Designing a minibinder against adenosylcobinamide kinase

The target is adenosylcobinamide kinase from a Chloroflexota bacterium.

Target sequence: MLTLVTGGARSGKSAFAERLAAAGRGPVIYLATARIGDDEMAHHIAEHRARRPAEWATIEMPMAVGSALTMSPGAVGTVLLEDLTLLLANILEGLIRTTEAASEVADAFDQTVALELDKLWEAQARGGWDLIVVTNEVGWGIVPMEARTRLFRDTLGRANQATAARADTVYLVVAGVPLRLKPSA

Starting binder sequence: MKEKKEVELVGIVKYNGLKYVFYIYLIRKISDEEVLEIARNFVKFLLDQFPDDAEIIVKLKLKRLN

In silico complex, binder last:
Amino acid sequence: MLTLVTGGARSGKSAFAERLAAAGRGPVIYLATARIGDDEMAHHIAEHRARRPAEWATIEMPMAVGSALTMSPGAVGTVLLEDLTLLLANILEGLIRTTEAASEVADAFDQTVALELDKLWEAQARGGWDLIVVTNEVGWGIVPMEARTRLFRDTLGRANQATAARADTVYLVVAGVPLRLKPSA
Amino acid sequence: MKEKKEVELVGIVKYNGLKYVFYIYLIRKISDEEVLEIARNFVKFLLDQFPDDAEIIVKLKLKRLN
């Protein structure tokens, strides 16, 4: 099964997604997207891990999360991906560093995101585990002034739609309260 | 021999002025051979993601808990 959990910053979506994973099929893999360039990564990982059940395996990766899951250790019941937002942010940062023309970055960003999501779906199909994806809901605020920020927002919105279309269940979390959007009541 | 182990793998990759950190942590009843296979797959994964001029450092921490 695929579940999408979306919401705003500090909506409680992560806590809700963790409750879903804890109630789901075990064993659980917590798959976090790591920030690129974070020199304090090892400290942050240990601190955050202490807040989760000890029996959950932790994988933290800045990129290629679908490929990483093909090497996952042992039996897996549920994978919790936190989160699609940082994954896309890392992809964009990498492309900006390696791509000379701004217009080429936009096309490459869409294509790279689509390929990364496909690898994630393929890993799930192969592994047979349940997947919970956490993301940010975007587009309700004012239009950002910076073109790169607009590109990010628009691409994340499209990725959220693609994920939701594939998902069996979609939740919106607002102020700590989950609302099931798919299947609707 | 399968026994409870704490396994931590850290991959640090420097490429194109960026630092990437990859991390696997688990506590499982597994054999030394299973740990070696996880480590091998982790290294192979890093080699597949980056060109030959990337700097790759891999650290394995293994603690037998019983």

Every structure and binding outcome described here is a computational prediction, not a measurement.

The first variant is F45V. The binder's helical Phe45 lies against the target's Met61, Ala64, Ser67, Ala68 and Met71. Computed binding stays about level, and the starting design remains the best so far. Valine reaches only Ser67 and Met71 of that patch, which suggests that a smaller nonpolar side chain is enough here.

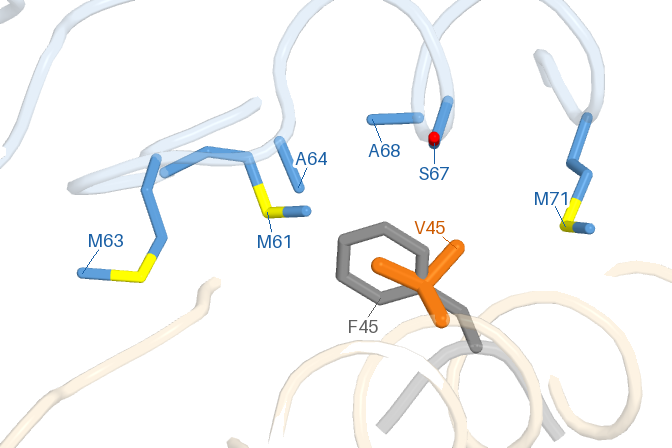
F45V near the target's Met61, Ser67 and Met71, with the old side chain in gray, the new one in orange and target residues in blue. Throughout, dashed lines are the polar contacts of just the one model drawn; the text counts only contacts that most of the models share.

F45N replaces the same phenylalanine, which spans the target surface from Met61 to Met71. This variant is a far poorer predicted binder. Asparagine only grazes the target's Ser67, Ala68 and Met71, and the binder's Phe22 and Phe50 lose touch with the target's Met63. Since the similarly sized valine is tolerated, the likely problem is a polar amide on a largely nonpolar patch.

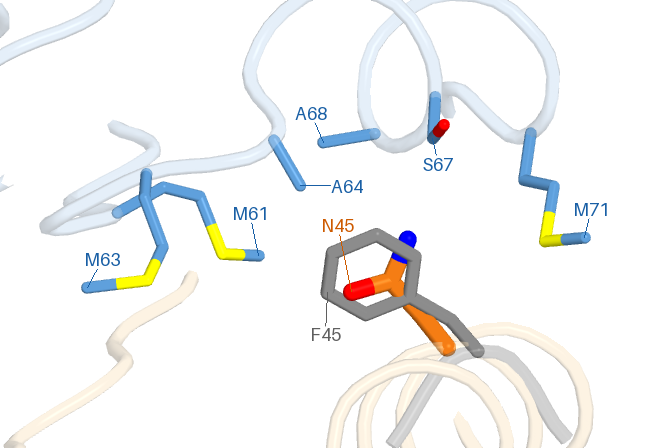
F45N with the target's Ser67, Ala68 and Met71.

K19T+Y23F alters the binder's second strand. Lys19 forms a backbone hydrogen bond with the target's Gly37 and a salt bridge with Asp39. Tyr23 touches the target's Ile45, Thr58 and Glu60, hydrogen-bonds to Arg49 and pairs its backbone with Glu60. Predicted binding is essentially unchanged, so neither substitution is kept. Both backbone bonds survive, while the salt bridge and the Arg49 bond disappear, so those side-chain links appear dispensable.

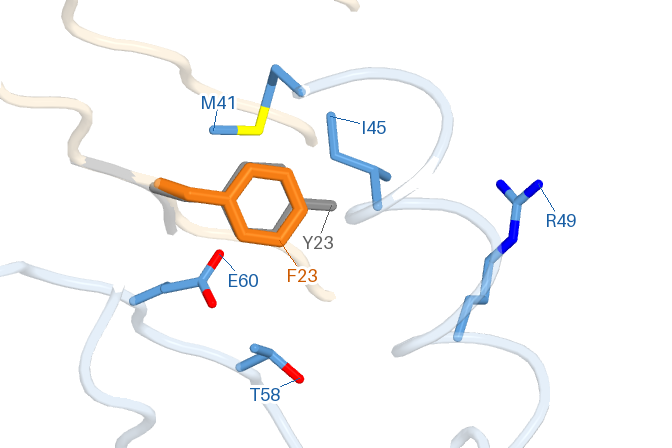
Y23F, from K19T+Y23F, with the target's Ile45, Arg49, Thr58 and Glu60.

In L18K+F22M, the binder gives up Leu18, which rests on the target's Ile36 and Arg97, and Phe22, which covers Met61, Pro62 and Met63. The pair is predicted to impair binding. Lys18 loses Ile36 and brings a positive charge close to Arg97, while Met22 no longer reaches Met63. Charge repulsion and reduced nonpolar contact are both plausible causes, and this variant cannot separate them.

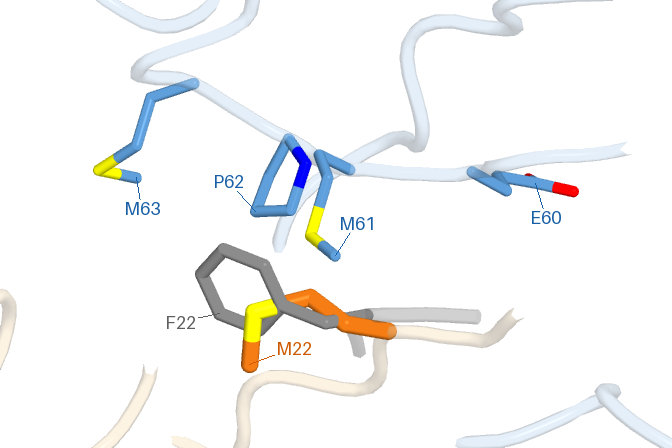
F22M, from L18K+F22M, with the target's Met61, Pro62 and Met63.

V21A+F50Y changes the binder's Val21, which touches the target's Met41, and its loop residue Phe50, which touches the target's Met63. Computed binding goes down. Ala21 still meets Met41, but Tyr50 finds no stable contact, and the binder's Phe22 also slips off Met63. Uncovering that methionine may be the cost, though either substitution could contribute.

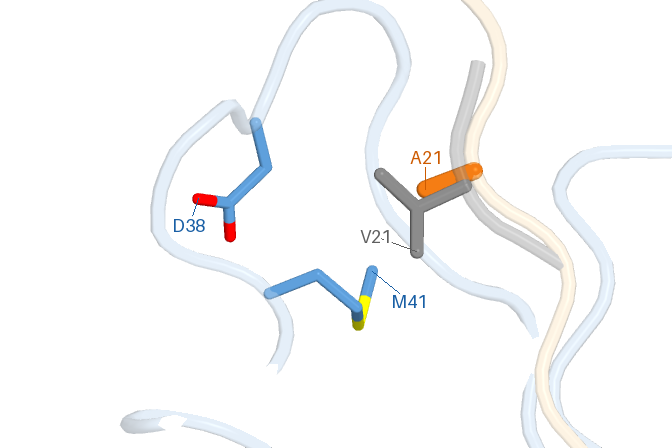
V21A, from V21A+F50Y, with the target's Asp38 and Met41.

Next comes Y23H+F45Q. The binder's Tyr23 contacts the target's Ile45, Arg49, Thr58 and Glu60, and its Phe45 covers the patch between Met61 and Met71. The variant is predicted to bind much more weakly. His23 loses Arg49 and Thr58, Gln45 retains only Ser67 and Met71, and the binder's Lys19 loses its bonds to the target's Gly37 and Asp39. An amide at binder position 45 echoes F45N, but the histidine may share responsibility.

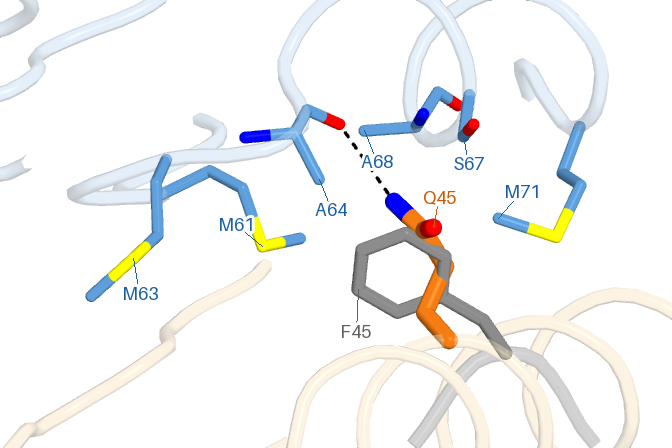
F45Q, from Y23H+F45Q, with the target's Met61, Ser67 and Met71.

F22A removes the binder ring that lies across the target's Met61, Pro62 and Met63. This is predicted to diminish binding. Alanine reaches only Met61, and no other contacts change. The position therefore seems to need enough nonpolar bulk to cover the whole stretch, in keeping with the earlier variant containing F22M.

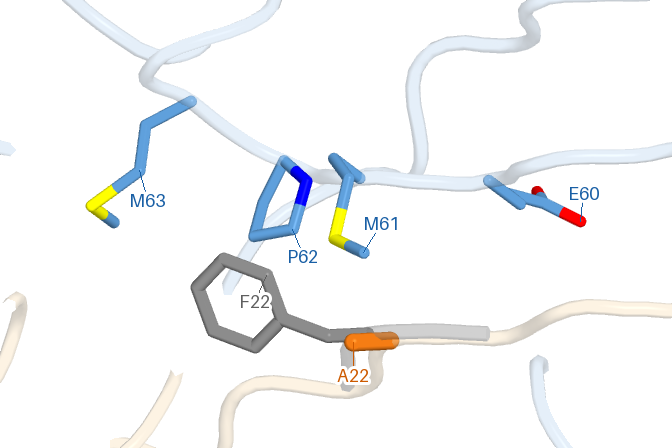
F22A with the target's Met61, Pro62 and Met63.

V21E substitutes the binder's Val21, the neighbor of the target's Met41. Computed binding hardly moves, and the substitution is not adopted. Glutamate keeps the Met41 contact but sits near the like-charged Asp39 of the target. Perhaps the side chain is exposed enough for water to soften the repulsion.

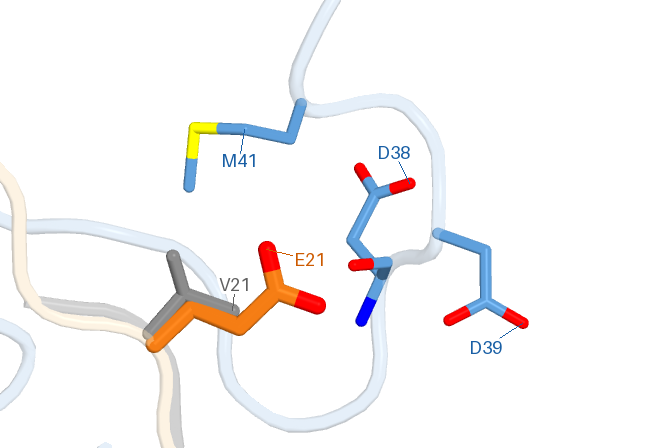
V21E with the target's Asp38, Asp39 and Met41.

L18W exchanges the binder leucine that touches the target's Ile36 and Arg97. The result is neither a better nor a poorer predicted binder, so leucine stays. Tryptophan keeps both contacts and adds Gly37. The site apparently has room for a large ring but does not reward it.

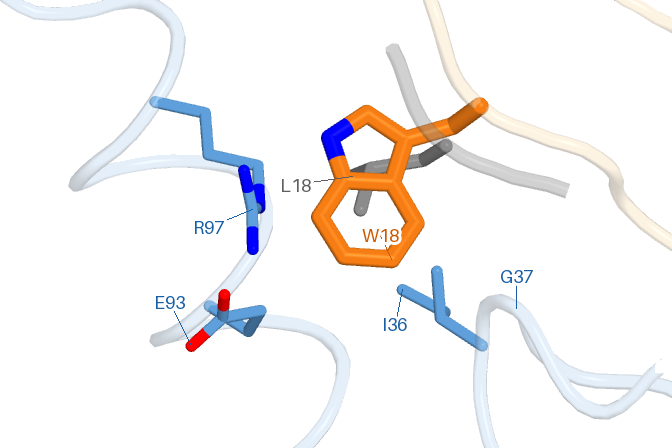
L18W with the target's Ile36, Gly37 and Arg97.

V21A, now on its own, shortens the binder valine beside the target's Met41. Predicted binding is about the same, and the starting design is still the best so far. Alanine makes only glancing contacts with the target, so this side chain seems to matter little. The loss with V21A+F50Y thus probably comes from F50Y, alone or in that combination.

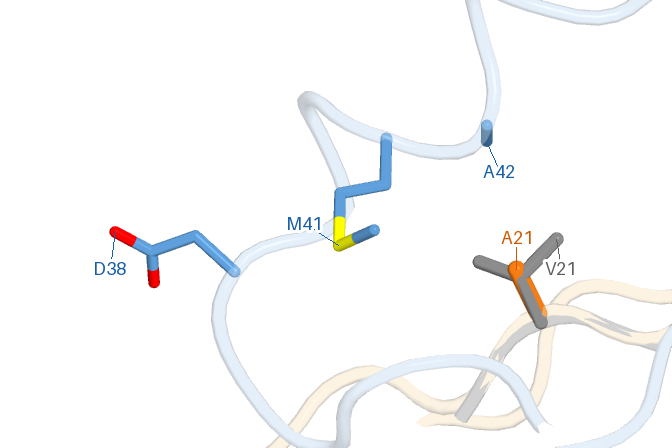
V21A with the target's Asp38, Met41 and Ala42.

K19T+N41R changes the binder's Lys19, bonded to the target's Gly37 and Asp39, and its helical Asn41, which just brushes the target's Met71. The pair is predicted to improve binding and becomes the best design so far. Thr19 keeps the backbone bond to Gly37 without the salt bridge, and Arg41 lies against Met71. Arginine's long, partly nonpolar side chain may explain the gain, since K19T brought none alongside Y23F, but neither substitution is tested alone.

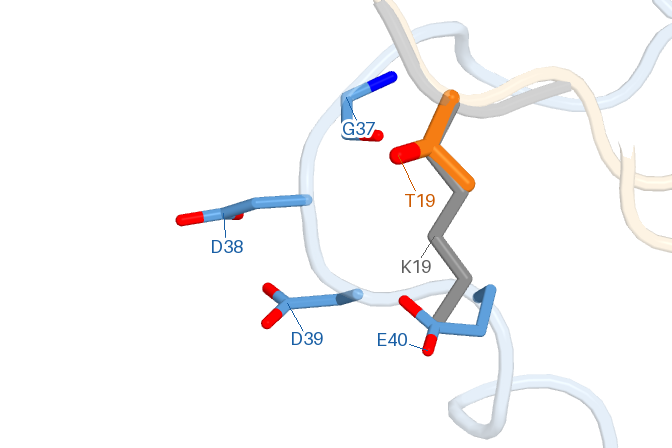
K19T, from K19T+N41R, with the target's Gly37 and Asp39.

On this new background, Y23R replaces a binder tyrosine that touches the target's Ile45, His48, Thr58 and Glu60. Computed binding goes up, and the substitution is carried forward. Arginine preserves the backbone bond to Glu60 and adds a salt bridge to its side chain. That charge pairing, which tyrosine, phenylalanine and a neutral histidine cannot offer, probably outweighs the lost ring contacts.

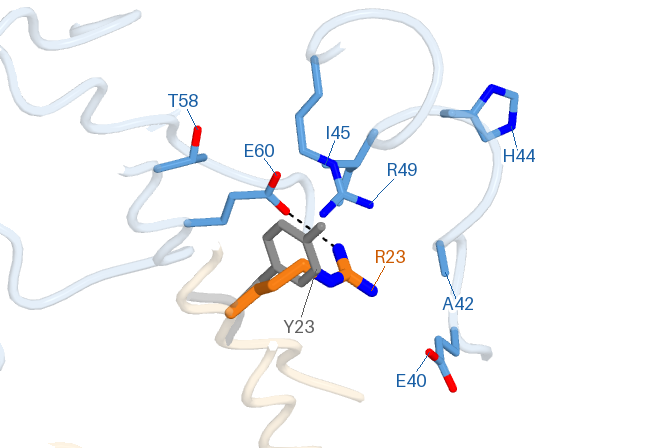
Y23R with the target's Ile45, Thr58 and Glu60.

I12V trims Ile12, which sits in the binder's first strand and touches the target's Glu40. Predicted binding shows no real change, and isoleucine is retained. Valine has no persistent partner on the target, suggesting that this contact between a nonpolar and a charged side chain contributes little.

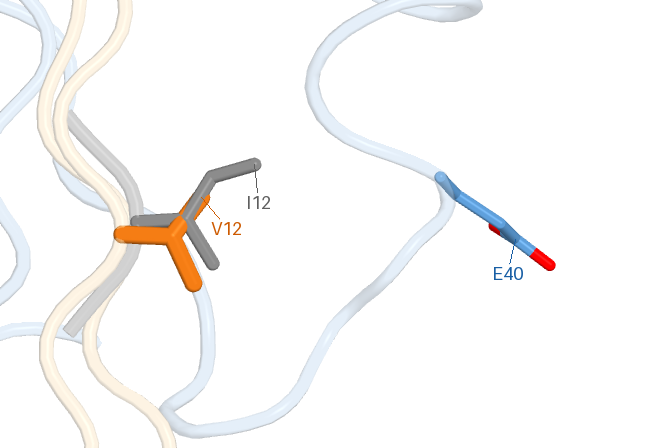
I12V with the target's Glu40.

R41P replaces the binder's Arg41, which in the best design so far only skims the target's Thr70, Met71 and Ser72. The variant is predicted to bind more weakly and is set aside. Proline does contact Met71, but the binder's Ile24 loses its own contact with that residue. Proline lacks the backbone amide hydrogen that a helix needs, so it may distort this part of the binder.

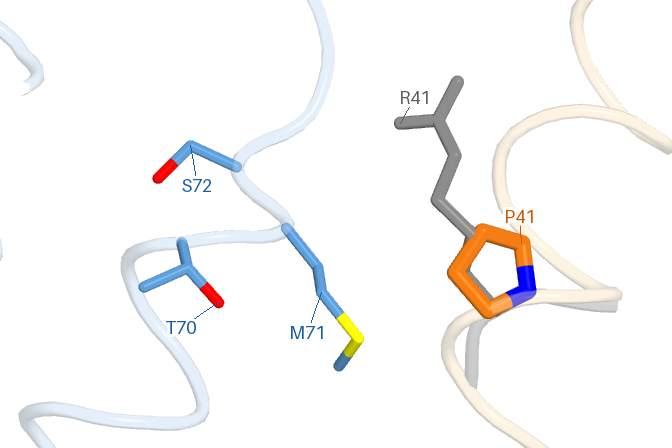
R41P with the target's Thr70, Met71 and Ser72.

L26F changes Leu26, a binder strand residue resting on the target's Ala57 and Pro73. It is predicted to boost binding and joins the best design so far. Phenylalanine has the same partners, and its flat ring may fit against proline better. Elsewhere, the binder's Ile24 regains contact with the target's Ile59 and the binder's Arg41 hydrogen-bonds to the backbone of the target's Thr70, so the benefit may be partly indirect.

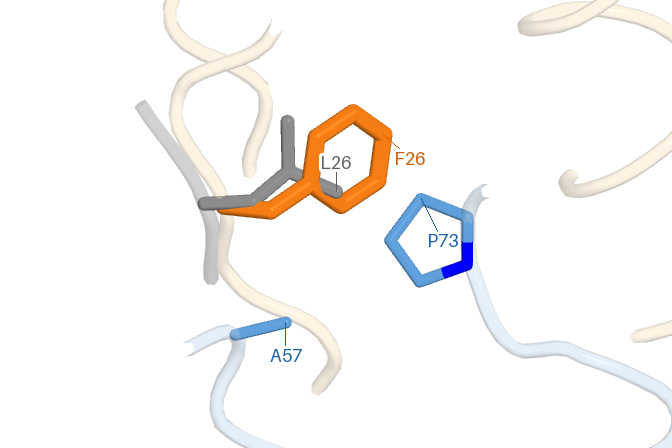
L26F with the target's Ala57 and Pro73.

R28Q replaces the binder's Arg28, which hydrogen-bonds to the backbone of the target's Glu55 and touches Pro73. Computed binding holds steady, and arginine stays. Glutamine still touches Pro73 and bonds to that residue's backbone instead, so one hydrogen bond seems to stand in for the other.

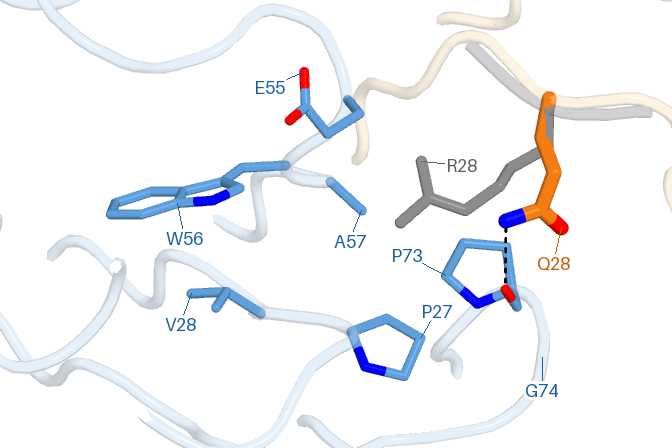
R28Q with the target's Glu55 and Pro73.

The best design overall carries K19T+N41R+Y23R+L26F. It is predicted to bind much more tightly than the starting design, and its interface is modelled with confidence.

Final binder sequence: MKEKKEVELVGIVKYNGLTYVFRIYFIRKISDEEVLEIARRFVKFLLDQFPDDAEIIVKLKLKRLN

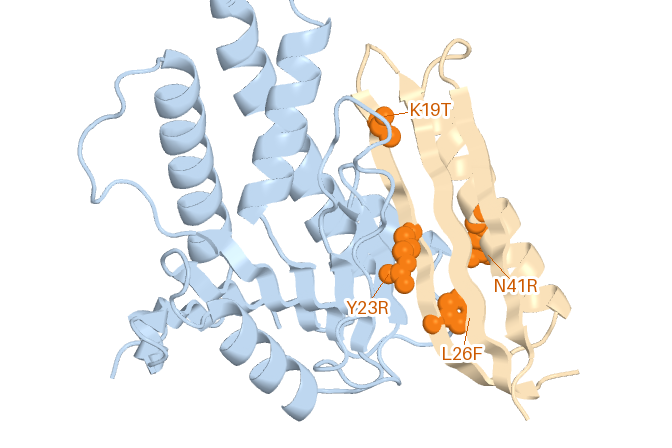
The final complex, with the target in pale blue, the binder in pale orange and the side chains that differ from the start as orange spheres.

The predictions favor a binder whose second strand pairs with the target's backbone, with binder positions 23 and 25 bonding to the target's Glu60 and Thr58, and position 19 to Gly37. Along that strand they favor phenylalanine at 22 over the target's Met61, Pro62 and Met63, arginine at 23 opposite Glu60, and phenylalanine at 26 against Ala57 and Pro73. The binder's Tyr20, Ile24 and Phe42 add nonpolar contacts, though none is varied here.

In the binder's helix, position 45 is best kept nonpolar, with phenylalanine or valine facing the target's Met71. Arginine at binder position 41 is favored together with threonine at 19, and Phe50 is worth keeping against the target's Met63. Binder positions 12, 21 and 28 appear more forgiving, and 18 accepts leucine or tryptophan.

The predictions argue against a polar amide at binder position 45, a small side chain at 22 and proline at 41. Less certainly, because they appear only in paired substitutions, they also disfavor tyrosine at binder position 50 and a positive charge at 18, next to the target's Arg97.